User: The target is a KaiB domain-containing protein from Hyphomicrobiales, and the binder is a nanobody, numbered sequentially along the chain.
Target sequence: MSPSLDMNATGARCRLELYVAGDTLNSRRAAQNLKRLMEDLIEPVTVTTVDVLKEPKLAFEQGIFVTPSLIARDGERMSLVIGDLSDQELVVRSLEPLGLIANRRP
Starting nanobody sequence: QVQLVESGGGLVQPRGSLRLSCAASGFSLRGIYVSWYRQAPGKEREMVSTILTINGPSNYSDSVKGRFTISRDNAKNTVYLHMNSLKPEDTAVYYCNAYNRFNDPWGQGTQVTVSS
Everything said here about structure and binding is computed by a prediction model; none of it has been tested in the lab. The first design carries S58T in CDR2 and Y99L in CDR3. What do the old residues touch, and what happens?

Advisor: For the starting nanobody, the model settles on no reliable pose, so no contacts can be assigned to Ser58 or Tyr99. With both swaps in place, predicted affinity increases, and this design becomes the baseline. Leu99 now packs against the target's Pro56, Lys57 and Phe60, while Thr58 lightly touches the target's Leu53. A greasy leucine plausibly suits the proline and phenylalanine, but the two swaps are tested together, so neither earns the credit alone.

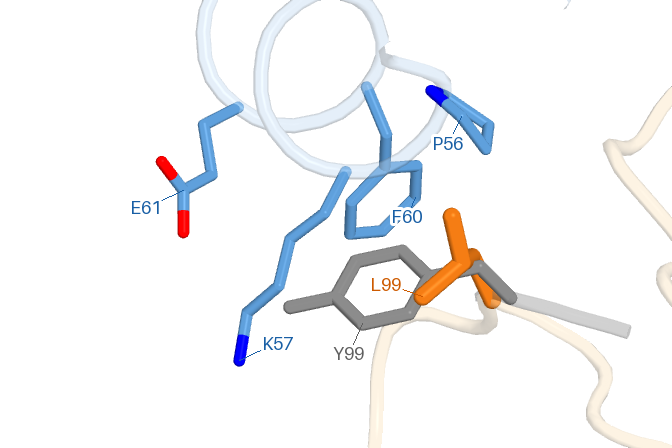
Y99L beside the target's Pro56, Lys57, Phe60 and Glu61, with the old side chain gray, the new one orange and the target's residues blue. Each close-up shows one of several predicted models, with close polar atoms joined by dashes; the text counts only contacts that most of the models share.

User: Next come Y33S in CDR1, with T50E and L52W in CDR2. What are those three doing in the baseline?

Advisor: A good deal. Tyr33 packs against the target's Val52, Pro56, Ala59, Phe60 and Phe65, and its side chain hydrogen-bonds to the backbone of Ile64. Thr50 packs on Leu53 and Pro56 and bonds to Leu53's backbone. Leu52 rests on Phe65. With the swaps, predicted binding is sharply reduced and the model loses its pose, so the baseline stays. Serine lacks tyrosine's broad ring, which may explain part of the loss, though the three effects can't be separated.

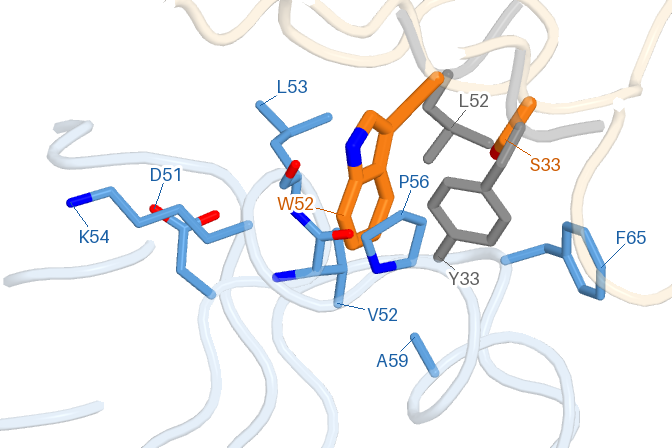
Y33S and L52W laid onto the earlier design's pose, near the target's Asp51, Val52, Leu53, Lys54, Pro56, Ala59 and Phe65.

User: And G31H with S35F in CDR1, plus L99M in CDR3?

Advisor: In the baseline, Gly31 grazes the target's Phe65, Ser35 grazes Pro56, and Leu99 has its packing on Pro56, Lys57 and Phe60. The modelled interaction gets much weaker with all three swaps, and no dependable pose remains to show new contacts. The baseline is kept. Methionine is as greasy as leucine, so polarity at position 99 is an unlikely culprit; the bulkier His31 or Phe35 may be crowding the interface, but the trio doesn't reveal which.

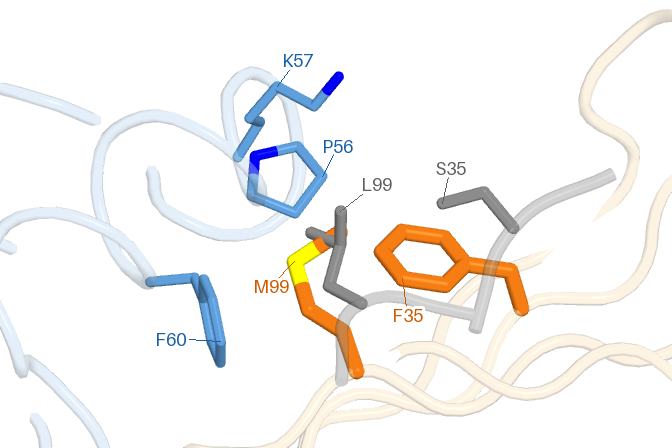
L99M and S35F near the target's Pro56, Lys57 and Phe60.

User: Now a single swap, N100T in CDR3. Does Asn100 matter?

Advisor: Asn100 only brushes the target's Phe60. Predicted binding is essentially unchanged, so the baseline stands. Thr100 makes the same light contact, which fits one small polar side chain replacing another at the margin of the interface.

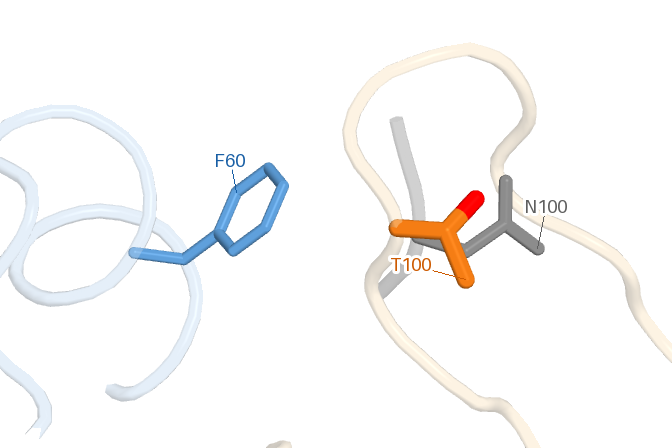
N100T near the target's Phe60.

User: What about L52E in CDR2 with D104I in CDR3? One adds a negative charge and the other removes one.

Advisor: Leu52 packs on the target's Phe65, and Asp104 forms a salt bridge with the target's Lys57. Predicted affinity decreases greatly for the pair, the pose is lost, and the baseline remains. Both changes look unfavorable on paper: a charge is set against an aromatic ring, and a charge pairing is given up. How much each costs is unknown.

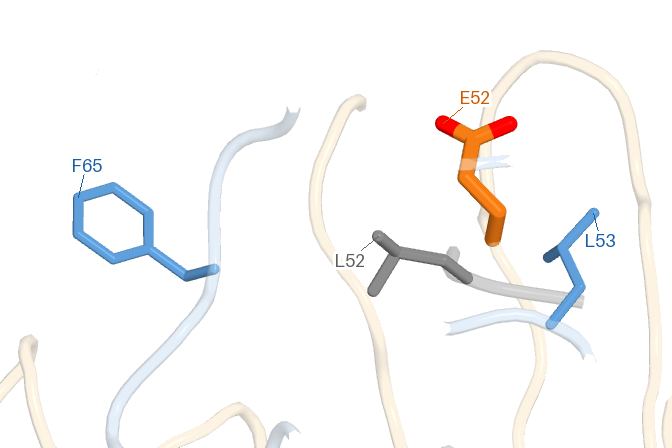
L52E near the target's Leu53 and Phe65.

User: Then L99F alone. Leu99 packs on the target's Pro56, Lys57 and Phe60, so would a larger greasy side chain cover more?

Advisor: It doesn't help here: predicted binding is reduced, and the model no longer places the nanobody reliably. The baseline keeps Leu99. Since phenylalanine is also nonpolar, its larger, flatter shape is the likelier problem.

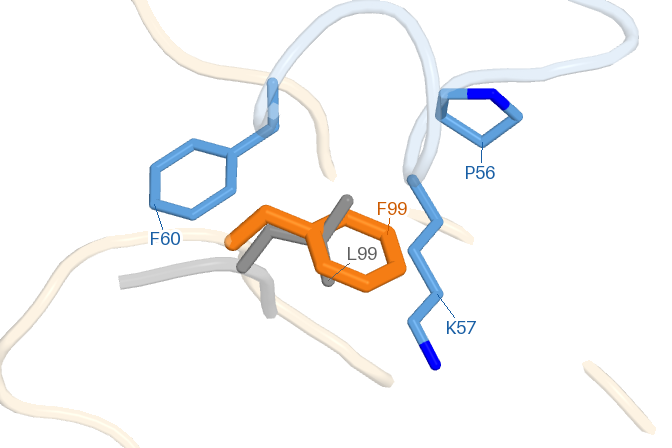
L99F near the target's Pro56, Lys57 and Phe60.

User: The next design pairs G31E in CDR1 with N59Y in CDR2. What do they replace?

Advisor: Gly31 has a faint contact with the target's Phe65, and Asn59 packs on the target's Leu53 and Lys54. The pair leaves predicted binding about where it was, so the baseline isn't replaced. Glu31 and Tyr59 touch the same target residues as their predecessors, which fits the flat result, although two small opposing effects could also cancel.

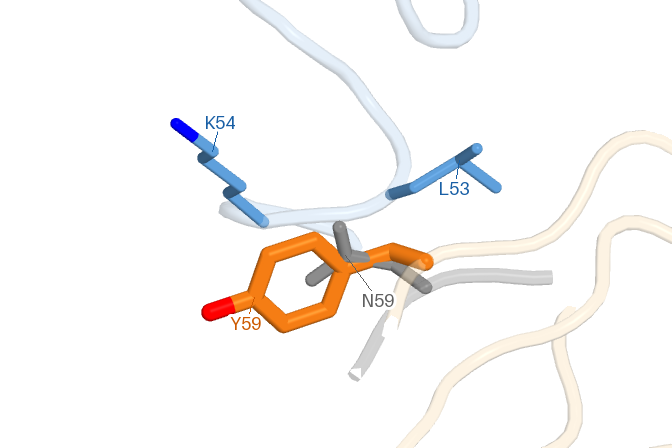
N59Y near the target's Leu53 and Lys54.

User: How about I32A in CDR1, which trims a side chain?

Advisor: Ile32 barely reaches the target's Phe65. Shortened to alanine, it gives a stronger modelled interaction, and this design is the new baseline. Ala32 itself has no lasting contact. Around it, Tyr33 now packs on Ile64 and Arg101 on Phe65, but Tyr33 loses Phe60, Thr50 loses its hydrogen bond to Leu53's backbone, and Asp104 loses its salt bridge with Lys57. That mixed tally doesn't explain the gain; perhaps a smaller residue lets the loop settle differently.

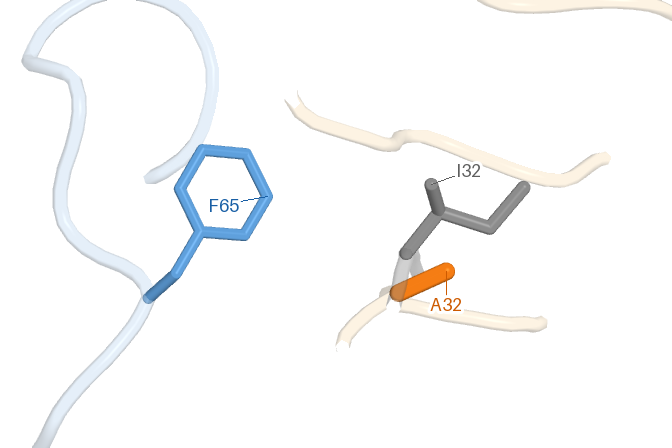
I32A near the target's Phe65.

User: On that baseline, the swaps are Y33W in CDR1, I54V in CDR2 and D104F in CDR3. Tryptophan is aromatic too, so is Y33W a mild change?

Advisor: Tyr33 does more than offer a ring. It packs on the target's Val52, Pro56, Ala59, Ile64 and Phe65, and its side chain bonds to Ile64's backbone. Ile54 lightly meets Phe65, and Asp104 lightly meets Lys57 and Phe60. Predicted binding drops steeply with the three swaps, leaving no trustworthy pose, and the baseline holds. Tryptophan's greater bulk may not fit tyrosine's place, but the other two swaps could share the blame.

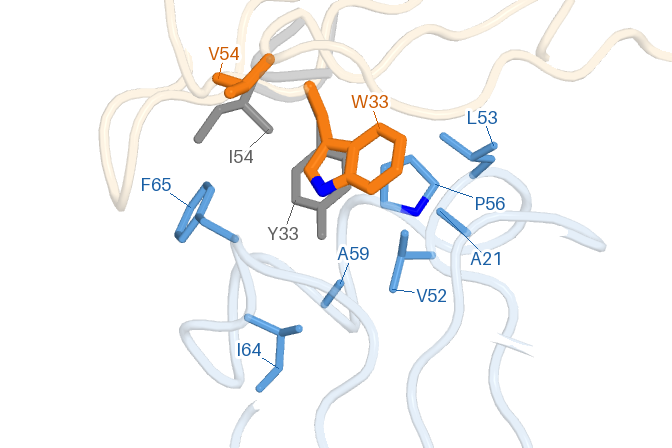
Y33W and I54V laid onto the earlier design's pose, near the target's Ala21, Val52, Leu53, Pro56, Ala59, Ile64 and Phe65.

User: S35R in CDR1 comes next, along with L52W and T58P in CDR2.

Advisor: All three old residues make light contacts: Ser35 with the target's Pro56, Leu52 with Leu53, Phe65 and Thr67, and Thr58 with Leu53. Even so, the modelled interaction becomes far weaker and the pose disappears, so the baseline is unchanged. Arginine and tryptophan are both much larger than what they replace, and crowding is a reasonable guess, with no way to assign shares.

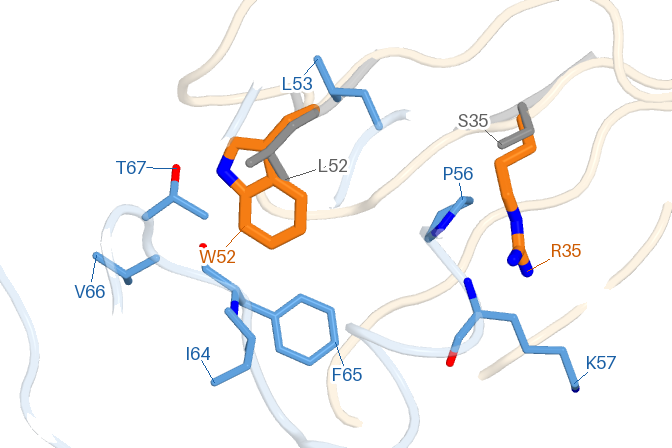
S35R and L52W laid onto the earlier design's pose, near the target's Leu53, Pro56, Lys57, Ile64, Phe65, Val66 and Thr67.

User: T50V and L52V, both in CDR2, look gentler. Are they?

Advisor: They look it. Thr50 packs on the target's Leu53 and Pro56, and Leu52 touches Leu53, Phe65 and Thr67. Yet predicted affinity falls heavily, with no confident placement left, and the baseline stays. Valine is close to threonine in size but can't hydrogen-bond through its side chain, and it is shorter than leucine. Either shortfall might matter.

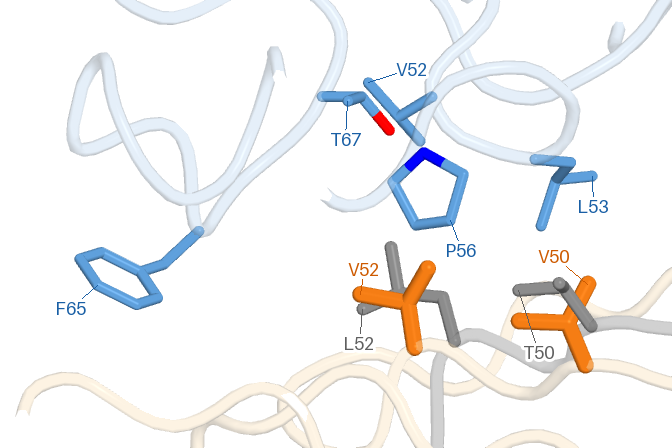
T50V and L52V near the target's Val52, Leu53, Pro56, Phe65 and Thr67.

User: Now N55D in CDR2, with N100S and D104N in CDR3.

Advisor: Asn55 has no steady contact with the target. Asn100 skims Phe60 and Phe65, and Asp104 skims Lys57 and Phe60. Together the swaps improve predicted binding, and the baseline moves to this design. Asp55 still touches nothing and Ser100 repeats the old light contacts, while Asn104 now packs on Phe60. An uncharged side chain may sit more easily against that ring, though the gain belongs to the trio.

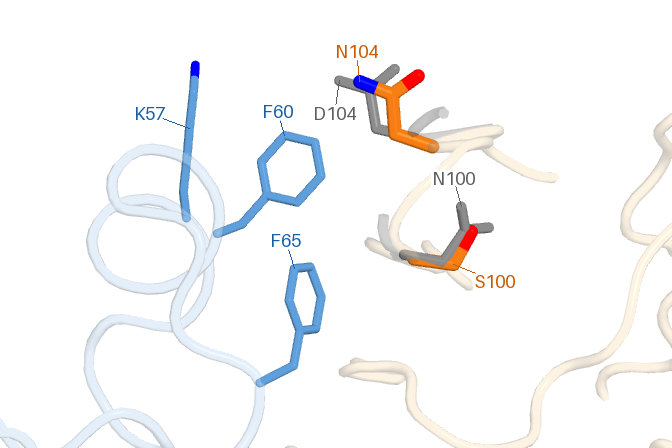
N100S and D104N near the target's Lys57, Phe60 and Phe65.

User: G31V is next, on its own in CDR1. Gly31 has little to offer the target, presumably?

Advisor: Just a slight touch on Phe65. With valine there, predicted affinity increases, and the design is carried forward. Val31 packs on Phe65, and Leu52 now packs there as well, while Pro57 of the nanobody gives up its packing on the target's Leu53. The likely reason is simple: glycine has no side chain, and valine adds a greasy one beside an aromatic ring.

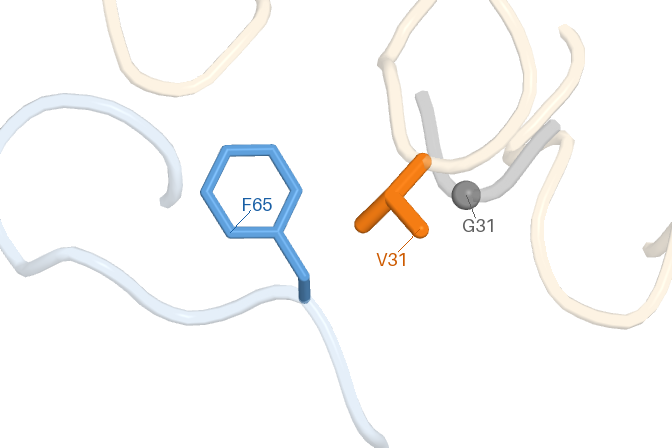
G31V near the target's Phe65.

User: The next design combines S35Q in CDR1 with L99F and N104G in CDR3.

Advisor: Ser35 lightly touches the target's Pro56, Leu99 packs on Pro56, Lys57 and Phe60, and Asn104 lightly touches Phe60. The outcome is reduced predicted binding, and the baseline stays. This time the pose survives: Gln35 packs on Pro56 and Phe99 keeps all three of leucine's partners. But Gly104 touches nothing, and both Met47 and Thr50 lose their packing on Pro56. The larger side chains may be displacing those neighbors.

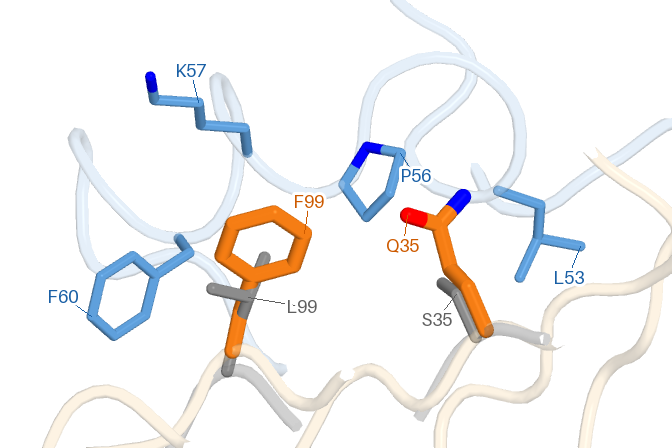
L99F and S35Q near the target's Leu53, Pro56, Lys57 and Phe60.

User: What of A32G in CDR1, with T58L and N59I in CDR2?

Advisor: Ala32 lightly touches the target's Phe65, Thr58 lightly touches Leu53, and Asn59 packs on Leu53. Predicted binding collapses with the three swaps, the pose goes with it, and the baseline is retained. Extra grease near Leu53 evidently doesn't guarantee a gain. Without a pose, the contacts can't say which swap does the harm.

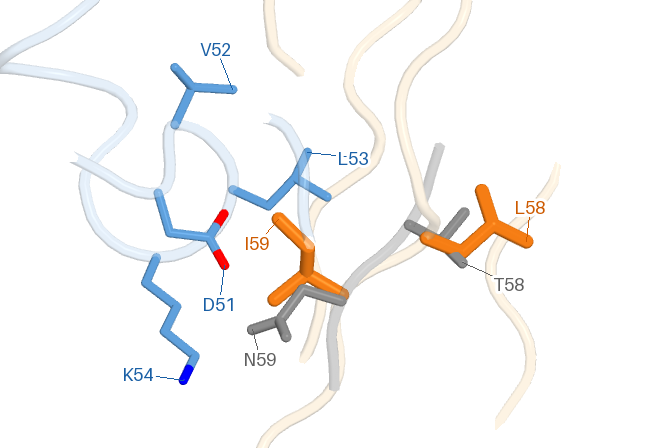
N59I and T58L laid onto the earlier design's pose, near the target's Asp51, Val52, Leu53 and Lys54.

User: And S28T in CDR1, with S100T and F102A in CDR3?

Advisor: Neither Ser28 nor Phe102 has a steady target contact, and Ser100 only skims Phe60 and Phe65. Predicted binding holds level, so the baseline isn't replaced. The contact picture is the same afterward, as might be expected when two positions sit away from the target and the third swaps one small polar residue for another.

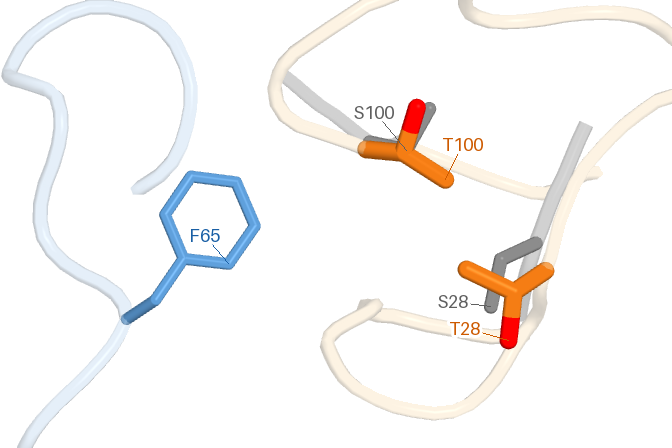
S100T and S28T near the target's Phe65.

User: Then Y33V in CDR1 with I51L in CDR2. Valine is at least greasy.

Advisor: Tyr33 packs on the target's Val52, Pro56, Ala59 and Phe65, with its side chain bonded to Ile64's backbone; Ile51 lightly touches Leu53. Predicted affinity decreases severely, no reliable pose is left, and the baseline stands. Valine has neither the ring nor the hydroxyl of tyrosine, a probable cause, although I51L isn't tested separately.

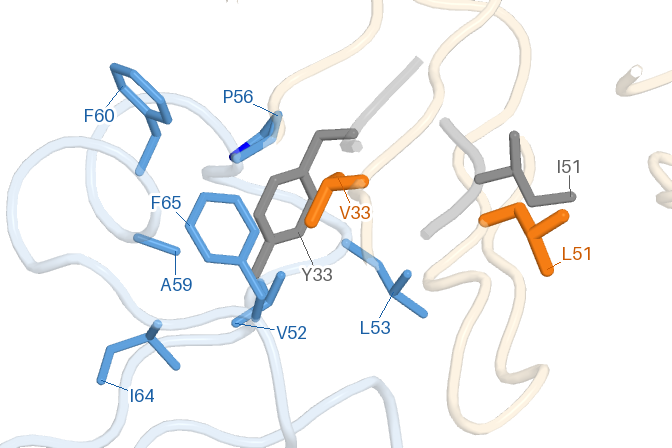
Y33V and I51L near the target's Val52, Leu53, Pro56, Ala59, Phe60, Ile64 and Phe65.

User: And S100M, alone in CDR3?

Advisor: Ser100 lightly touches the target's Phe60 and Phe65, and so does Met100. Still, the modelled interaction gets weaker, and the baseline keeps serine. The contacts don't explain the drop; methionine's greater size is only a possible reason.

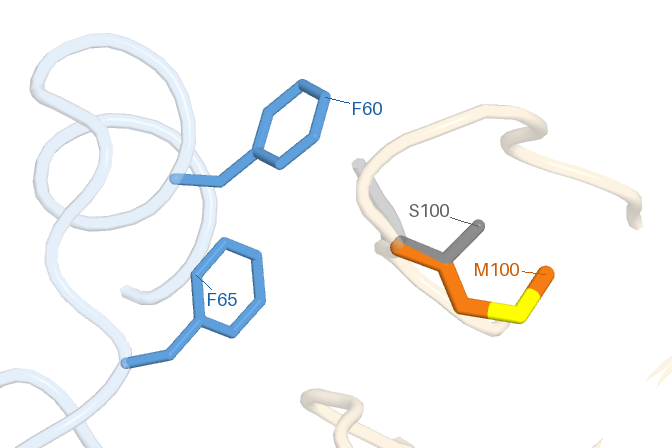
S100M near the target's Phe60 and Phe65.

User: Which design is best overall, then?

Advisor: The one made by G31V. Relative to the starting nanobody it carries G31V, I32A, N55D, S58T, Y99L, N100S and D104N. Its predicted binding is far better than the start's, and its modelled interface is held with moderate confidence.
Final nanobody sequence: QVQLVESGGGLVQPRGSLRLSCAASGFSLRVAYVSWYRQAPGKEREMVSTILTIDGPTNYSDSVKGRFTISRDNAKNTVYLHMNSLKPEDTAVYYCNALSRFNNPWGQGTQVTVSS

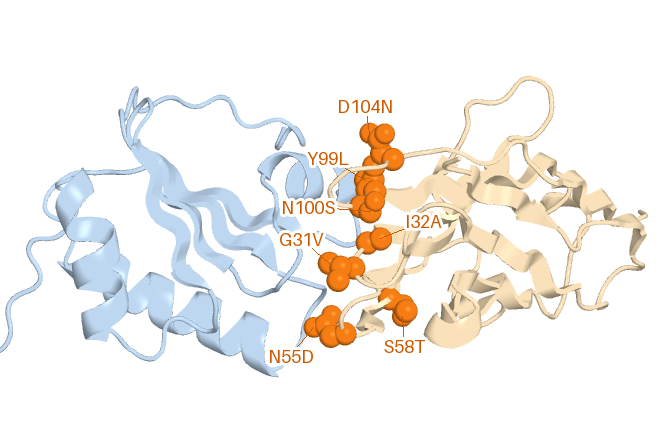
The whole final complex, with the target pale blue, the nanobody pale orange, and the side chains that differ from the start shown as orange spheres.

User: What does this target want from a binder?

Advisor: The predictions favor a mostly greasy surface with a few well-placed polar groups, set against the target's Leu53, Pro56, Phe60 and Phe65.

Tyr33 looks central, combining a ring with a hydrogen bond to Ile64's backbone. Serine, tryptophan and valine there all appear in designs that fall far, though always with other swaps. Leu52 faces Phe65 and favors a mid-sized greasy side chain; designs with tryptophan, glutamate or valine there all fail badly, again in company. Thr50 packs on Leu53 and Pro56 and bonds to Leu53's backbone, so a small side chain that can hydrogen-bond seems best.

At position 99, leucine is favored over phenylalanine, which loses even when tested alone. At 31, valine's gain is isolated and clear. At 32, trimming to alanine also helps by itself, for reasons the contacts leave open. Position 100 tolerates small polar residues, but methionine alone costs affinity in the model. Asn104 beside Phe60 belongs to a gaining trio, so its own share is unproven.

What to avoid, as far as the predictions go, is bulk forced into a packed spot, or charge set against Phe65 at position 52. Charge isn't barred everywhere near that ring: Glu31 passes without loss when paired with N59Y. Similar chemistry is no guarantee of similar fit.